A helical tryptophan, set among isoleucines, a methionine and a valine, marked the binding site on the target, an AlpA family transcriptional regulator from Nitrosomonas. The binder was a 118-residue nanobody, numbered sequentially rather than by an antibody scheme. All structures and binding outcomes here came from computation, not experiment.

Target sequence: MTIDISSTGFSREKVILQIIPISHSTLWNHVKNGKFPKPIKLSENVTAWRNADILEWMDKKVGGAQ

Starting nanobody: QVQLVESGGGLVQPGGSLRLSCVDSRSLISNNLSNWYRQAPGKERELVAALAPLGVTIYADSVKGRFTISRDNAKNTVYLQMRDLKPEDTAVYYCNLLDVLTLESGPWGQGTQVTVSS

Predicted structure:
């Protein structure tokens, strides 16, 4: 399966868990602890991550340590 | 200790193709996020492509449609197939693994130089 994560758009939790296949609880612990970007609320019951924030996280988290 | 060895770089004309390889001696590729990064002189290292354990791929906008990431789990190898190369693709290319449970990455290798010049 190929999912296109570009610099525009949003990804909901289901897509995030396809990228990092961990539990719902573990994902939200990472968000709480600052290890993964915080999402935004698109509506009262709709939470999503900006794709730009995911890509920036990948650039900074993995690539910036050295 | 994780050892990632990048290879396959070289000098190529604009419009050409190269396939980069990244071999992981500890056999961790299938269970982790496999990433290709590049760093051009005077610039920050940037993500080029990523391949998730479940097969999701992520590409930088600048390479989408031209580069393809894949893996061969039996050979512990991640590939980056580069097509329609442009001078702005000139950089040292690195692979790196991100542990999906901890969200921590391993150390960087030496990388492989790709030079696109007429």
């Amino acid at each position: 399966m190929t999912i296109d994560i570009s610099s525009t758009g949003f990804s909901r939790e289901k897509v995030i868990l396809q990228i990092i296949p961990i539990s719902h609880s573990t994902l939200w612990n990472h968000v709480k602890n600052g290890k993964f970007p915080k999402p935004i609320k698109l509506s009262e019951n709709v939470t999503a991550w900006r794709n730009a924030d995911i890509l920036e996280w990948m650039d900074k988290k993995v690539g910036g340590a050295q | 200790q994780v050892q990632l060895v990048e290879s396959g770089g070289g000098l190529v004309q604009p419009g050409g193709s190269l396939r980069l390889s990244c071999v992981d001696s500890r056999s961790l590729i299938s269970n982790n996020l496999s990433n290709w990064y590049r760093q051009a002189p005077g610039k920050e290292r940037e993500l080029v492509a990523a391949l998730a354990p479940l097969g999701v791929t992520i590409y930088a906008d600048s390479v989408k449609g031209r580069f393809t990431i894949s893996r061969d789990n039996a050979k512990n190898t991640v590939y980056l197939q580069m097509r329609d190369l442009k001078p702005e693709d000139t950089a040292v290319y690195y692979c790196n693994l991100l542990d999906v449970l901890t969200l921590e990455s391993g150390p960087w290798g030496q990388g492989t130089q790709v030079t696109v010049s007429s």

Each variant was compared with its parent sequence, the best design up to that point. All changes were in the binder.

## Variant 1: A52L and S105L

In simulations, the A52L/S105L variant was predicted to bind far less favorably than the parent sequence. Binder A52, in CDR2, had rested against target I19, while S105, in CDR3, only grazed target K61 and V62. No reliable pose emerged. Leucine may have crowded position 52, but the two effects were not separated.

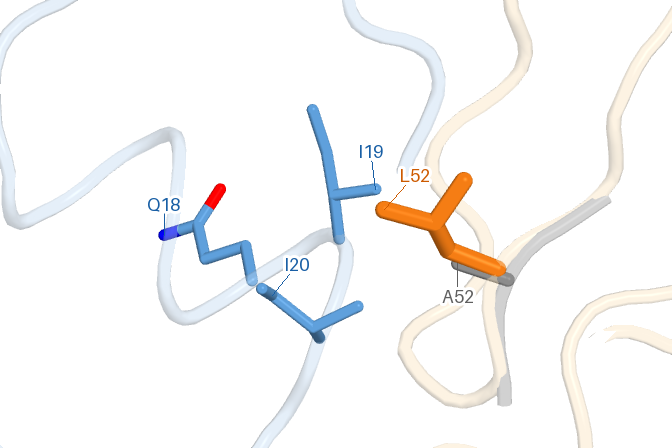
A52L laid onto the parent pose near target Q18, I19 and I20, with the old side chain gray, the new one orange and target residues blue. Each close-up shows one of several predicted models, with close polar atoms joined by dashes; some don't hold up in repeat predictions, and the text doesn't count them.

## Variant 2: L33N and I58F

L33N with I58F was predicted to make a much poorer binder. Binder L33 (CDR1) and I58 (CDR2) had both contacted target I19 and M58, and I58 also reached target I5. The variant could not be placed confidently. Either a polar amide or a bulky ring could have disturbed this nonpolar cluster.

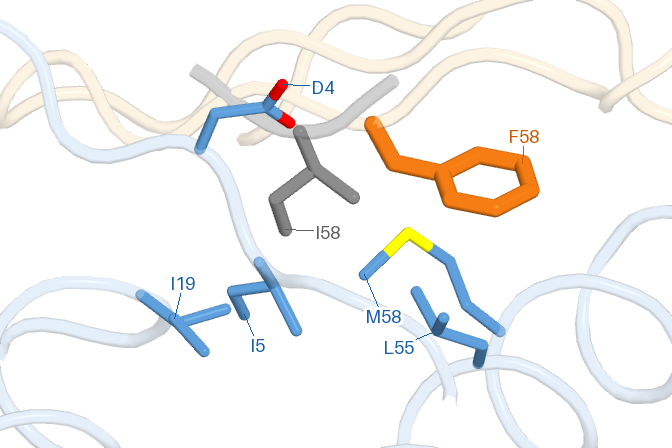
I58F beside target I5, I19, L55 and M58.

## Variant 3: L98G and S105D

Predicted binding with L98G and S105D worsened sharply. In CDR3, glycine removed the side chain that had lain against target W57, and aspartate introduced a charge near target K61 and V62. With no dependable pose, neither change could be singled out.

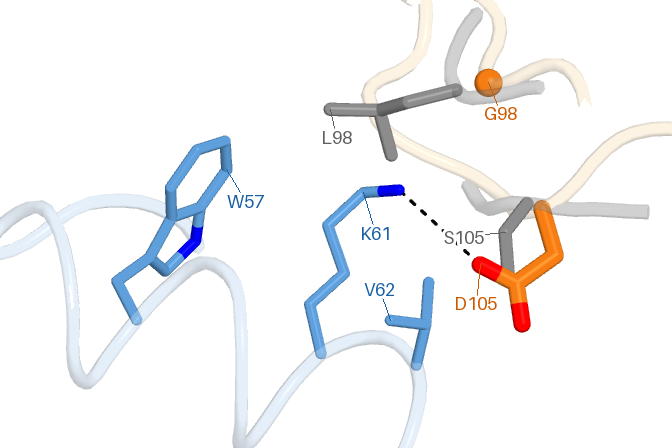
S105D and L98G near target W57, K61 and V62.

## Variant 4: Y59R

Y59R left the stability of the modelled complex about unchanged. Binder Y59, in CDR2, had no consistent partner, whereas arginine formed a salt bridge with target D4. Binder Y37 also gained contact with target D59. These additions brought no clear benefit, and the change was not kept.

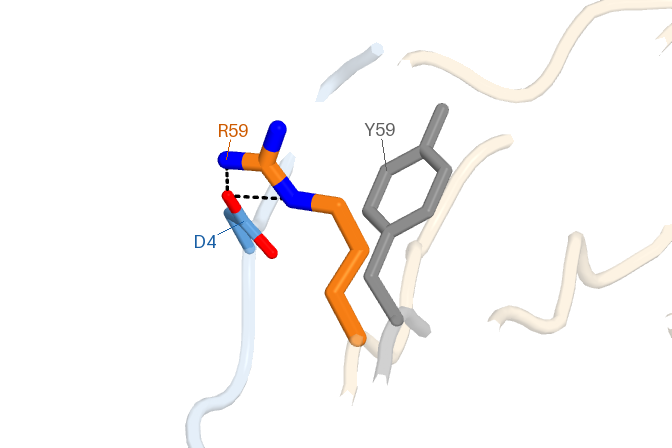
Y59R beside target D4.

## Variant 5: L98H

L98H left the nanobody a much weaker predicted binder. The CDR3 leucine had met target W57, and the histidine variant had no trustworthy pose. A polar imidazole probably substituted poorly for a hydrocarbon side chain beside the indole ring.

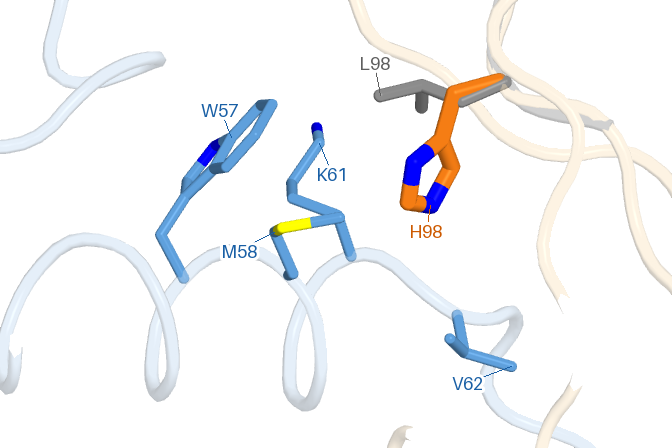
L98H among target W57, M58, K61 and V62.

## Variant 6: L101I

In simulations, the L101I variant was predicted to bind about as favorably as the parent sequence and was not retained. Both residues at this CDR3 position hydrogen-bonded to target H30 through the main chain, which likely explained the tolerance. A new hydrogen bond from binder S105 to the target K61 backbone made no evident difference.

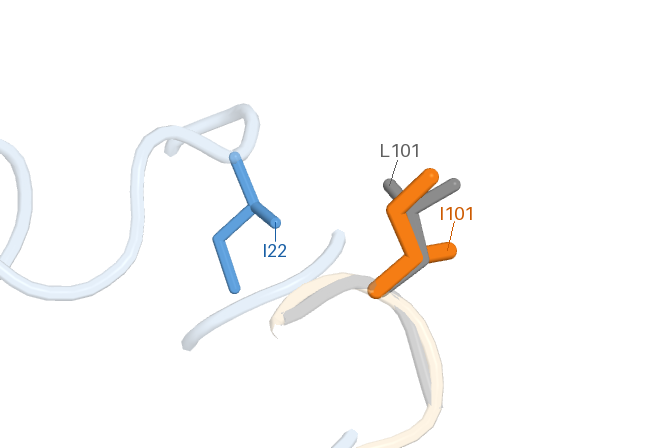
L101I beside target I22.

## Variant 7: A52F

A52F was predicted to make a far poorer binder. Alanine's methyl group had fitted against target I19, and phenylalanine yielded no credible pose. This single change suggested that position 52 had little spare room, consistent with the earlier variant containing A52L.

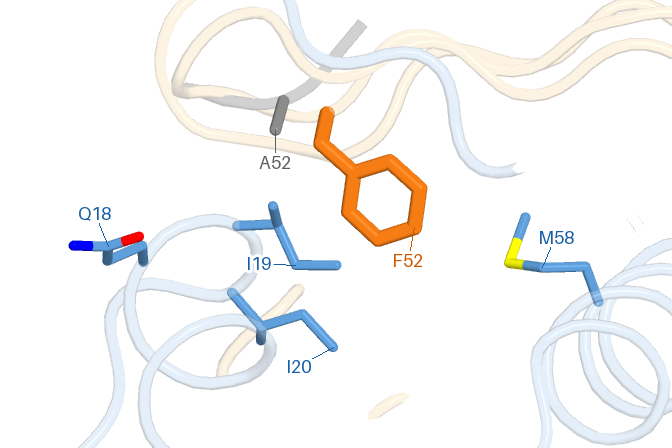
A52F near target Q18, I19, I20 and M58.

## Variant 8: G55N and L103S

Computed binding with G55N and L103S worsened greatly. Binder G55, in CDR2, had only brushed target M1, but L103, in CDR3, had nestled among target I20, H30, K35, F36 and W57. Losing that packing was the likelier cause, although the changes came together and the new pose was uncertain.

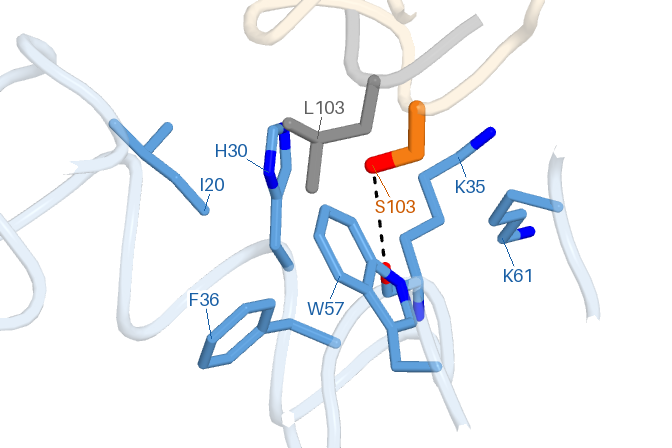
L103S among target I20, H30, K35, F36 and W57.

## Variant 9: L101Y

L101Y left the modelled complex about as stable as before and was not adopted. Tyrosine preserved the main-chain hydrogen bond to target H30 and added contact with target I22. As with isoleucine, the side chain appeared to matter little.

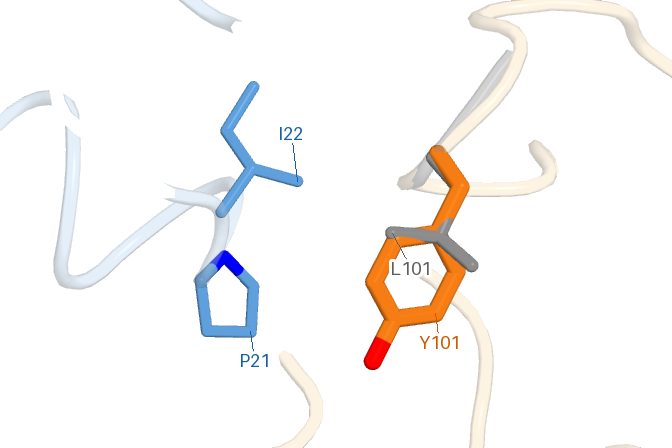
L101Y beside target P21 and I22.

## Variant 10: A52G and V56A

A52G with V56A left a much weaker predicted binder. Both trimmed CDR2 side chains, A52 having contacted target I19, and V56 target I3 and Q18. Lost packing or a more flexible loop could have been responsible, but no reliable pose was available to distinguish them.

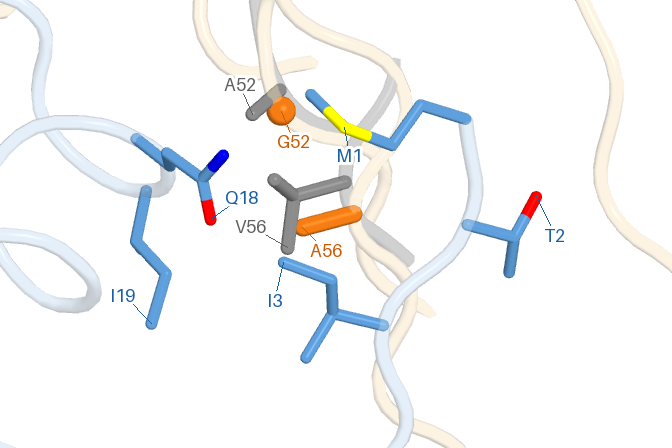
V56A and A52G near target I3, Q18 and I19.

## Variant 11: L54I and L98I

In simulations, the L54I/L98I variant was predicted to bind less favorably than the parent sequence. Binder L54, in CDR2, had covered target Q18 and P21, and binder L98 had met target W57. The new pose was uncertain. Because isoleucine keeps leucine's size but branches nearer the backbone, shape probably mattered at one or both positions.

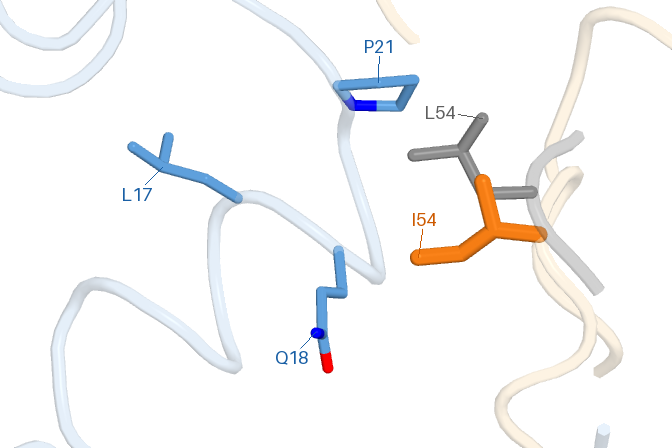
L54I beside target L17, Q18 and P21.

## Variant 12: L103V

L103V was predicted to make a poorer binder. Leucine had occupied the pocket lined by target I20, H30, K35, F36 and W57, and the variant could not be positioned reliably. Valine, though hydrophobic, was probably too short to fill that space.

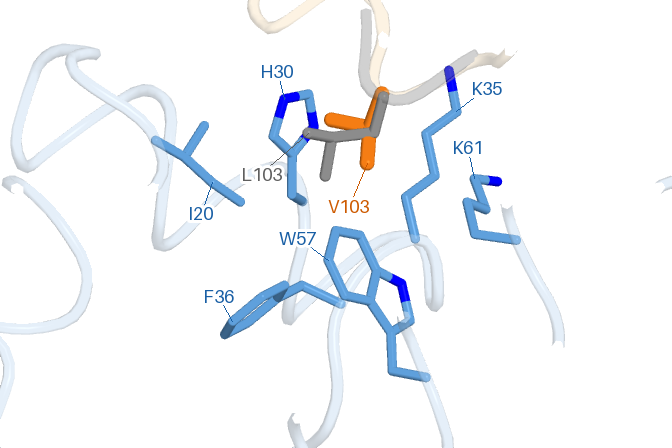
L103V among target I20, H30, K35, F36 and W57.

## Variant 13: A52S and S105P

Predicted binding with A52S and S105P improved, and this variant became the parent sequence. Binder S52 kept alanine's contact with target I19 and added a hydrogen bond to the target Q18 backbone, apparently being small enough to fit. Binder P105 settled against target V62, which serine had only grazed, and may also have stiffened CDR3. Neither change was tested alone.

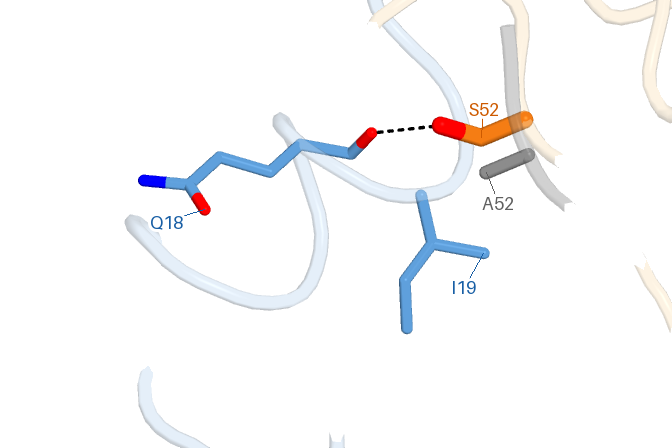
A52S beside target Q18 and I19.

## Variant 14: L98D

L98D destabilized the modelled complex. In the new parent sequence, binder L98 lay against target W57 and V62, whereas aspartate held no lasting contact. Binder L33 and Y37 picked up target W57 and D59, respectively, without compensating. Like histidine, aspartate seemed too polar for this surface.

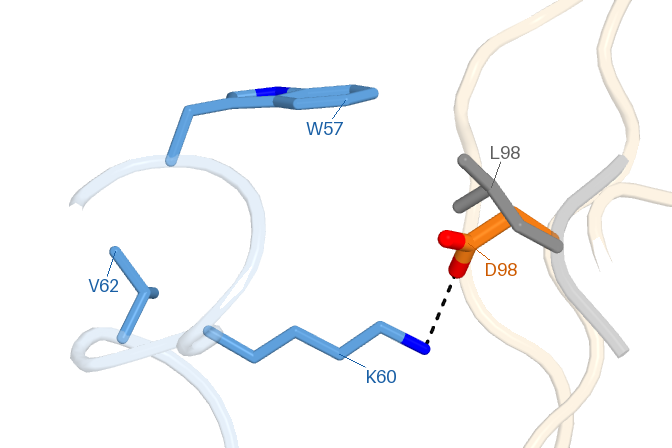
L98D near target W57, K60 and V62.

## Variant 15: L103P

L103P left the nanobody a weaker predicted binder. Proline gave up leucine's contacts with target I20, H30, F36 and W57 and merely skimmed target K61. Binder Y37 and L47 lost their hydrogen bonds and V100 left target P21, while binder R45 gained a salt bridge with target D59. Vacating the pocket appeared to have shifted the whole interface.

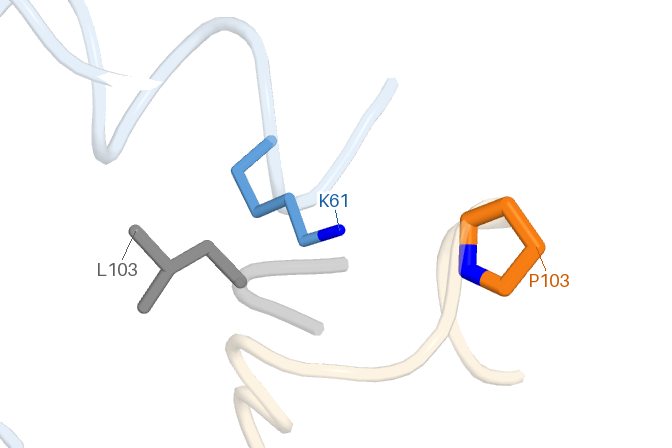
L103P near target K61, with the parent binder laid onto the new pose.

## Variant 16: Y59R

In simulations, the Y59R variant was now predicted to bind more favorably than the parent sequence and was carried forward. Tyrosine had scarcely reached target T2. Arginine again formed a salt bridge with target D4, this time with a main-chain hydrogen bond to the target I5 backbone. Binder I58 traded target I5 for L55, and binder D61 bonded to the target S7 backbone. The background containing S52 and P105 may have allowed closer pairing with the target's N-terminal strand, which would explain why the same change had earlier been neutral.

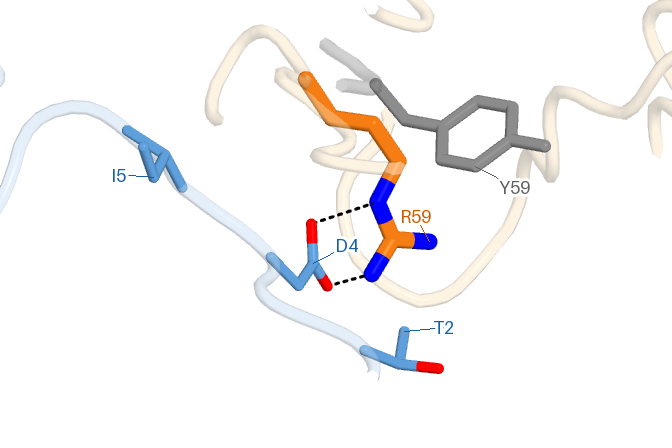
Y59R beside target T2, D4 and I5.

## Variant 17: V100P

V100P was predicted to make a better binder and joined the parent sequence. At this CDR3 position, proline contacted target I20 and P21 just as valine had. Elsewhere, binder A50 replaced L33 against target M58, and binder L47 gained packing with target D59. The local contacts did not explain the gain, though proline may have steadied the loop in its bound shape.

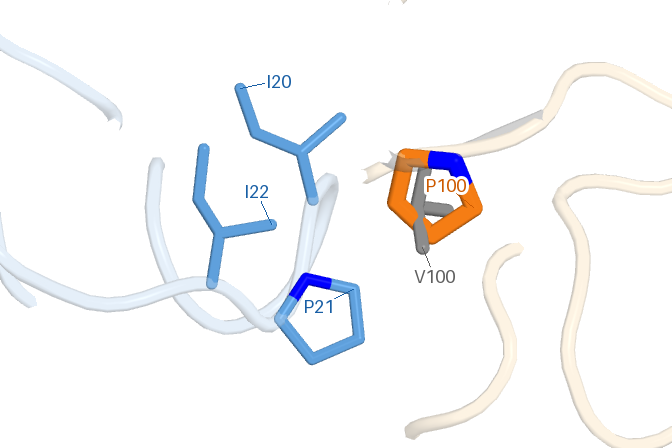
V100P beside target I20, P21 and I22.

## Variant 18: L33I and S52G

Computed binding with L33I and S52G worsened markedly. Binder I33 kept target I19 and added I20, but G52 lost the hydrogen bond to target Q18 and most of its contact with I19. Binder I58 and L98 also parted from target M58 and V62, respectively, despite gains elsewhere. Both variants with glycine at position 52 fared badly, although neither isolated it.

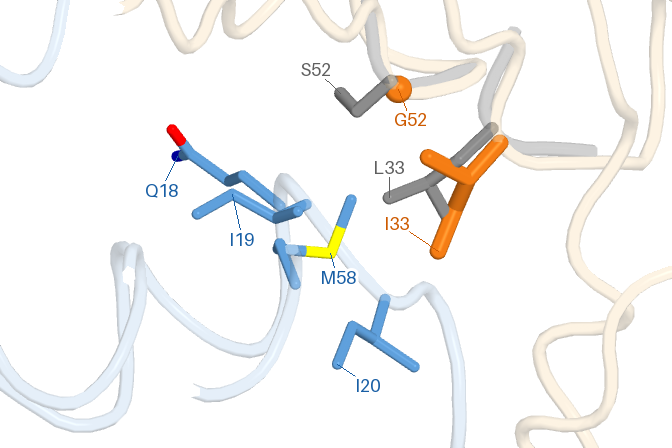
L33I and S52G near target Q18, I19, I20 and M58.

## Final design and target preferences

The best design was variant 17, carrying A52S, Y59R, V100P and S105P. It had a confidently modelled interface and was predicted to bind far better than the starting nanobody.

Final sequence: QVQLVESGGGLVQPGGSLRLSCVDSRSLISNNLSNWYRQAPGKERELVAALSPLGVTIRADSVKGRFTISRDNAKNTVYLQMRDLKPEDTAVYYCNLLDPLTLEPGPWGQGTQVTVSS

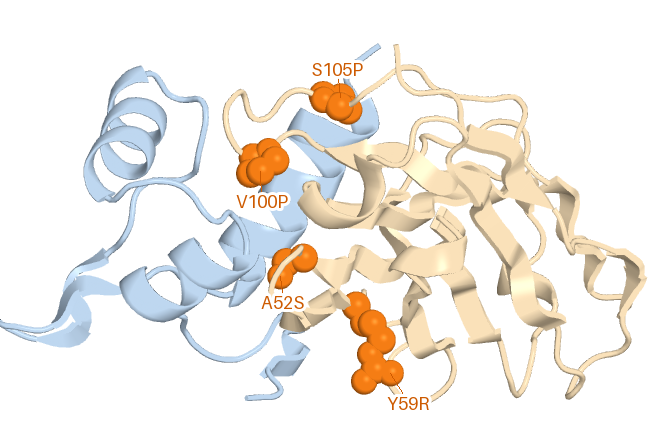
The final complex, with the target pale blue, the binder pale orange and side chains differing from the start as orange spheres.

The predictions favored a closely fitted hydrophobic interface. In CDR3, this meant leucine at 103 for the pocket around target F36 and W57, leucine at 98 near target V62, and proline at 100 against target I20 and P21. Proline at 105 was favored together with a small hydrogen-bonding serine at 52. Aliphatic binder residues 33, 54, 56 and 58 surrounded target Q18 and I19, although their individual contributions were not isolated.

Polar contacts completed the modelled interface. Binder T57 and R59 paired with the target's N-terminal strand, with arginine's charge facing target D4, while framework Y37 and L47 hydrogen-bonded to target M58 and D59. Binder position 101 tolerated both isoleucine and tyrosine. The predictions argued against bulk, and probably glycine, at 52, polar or charged residues at 98, and shorter side chains at 103.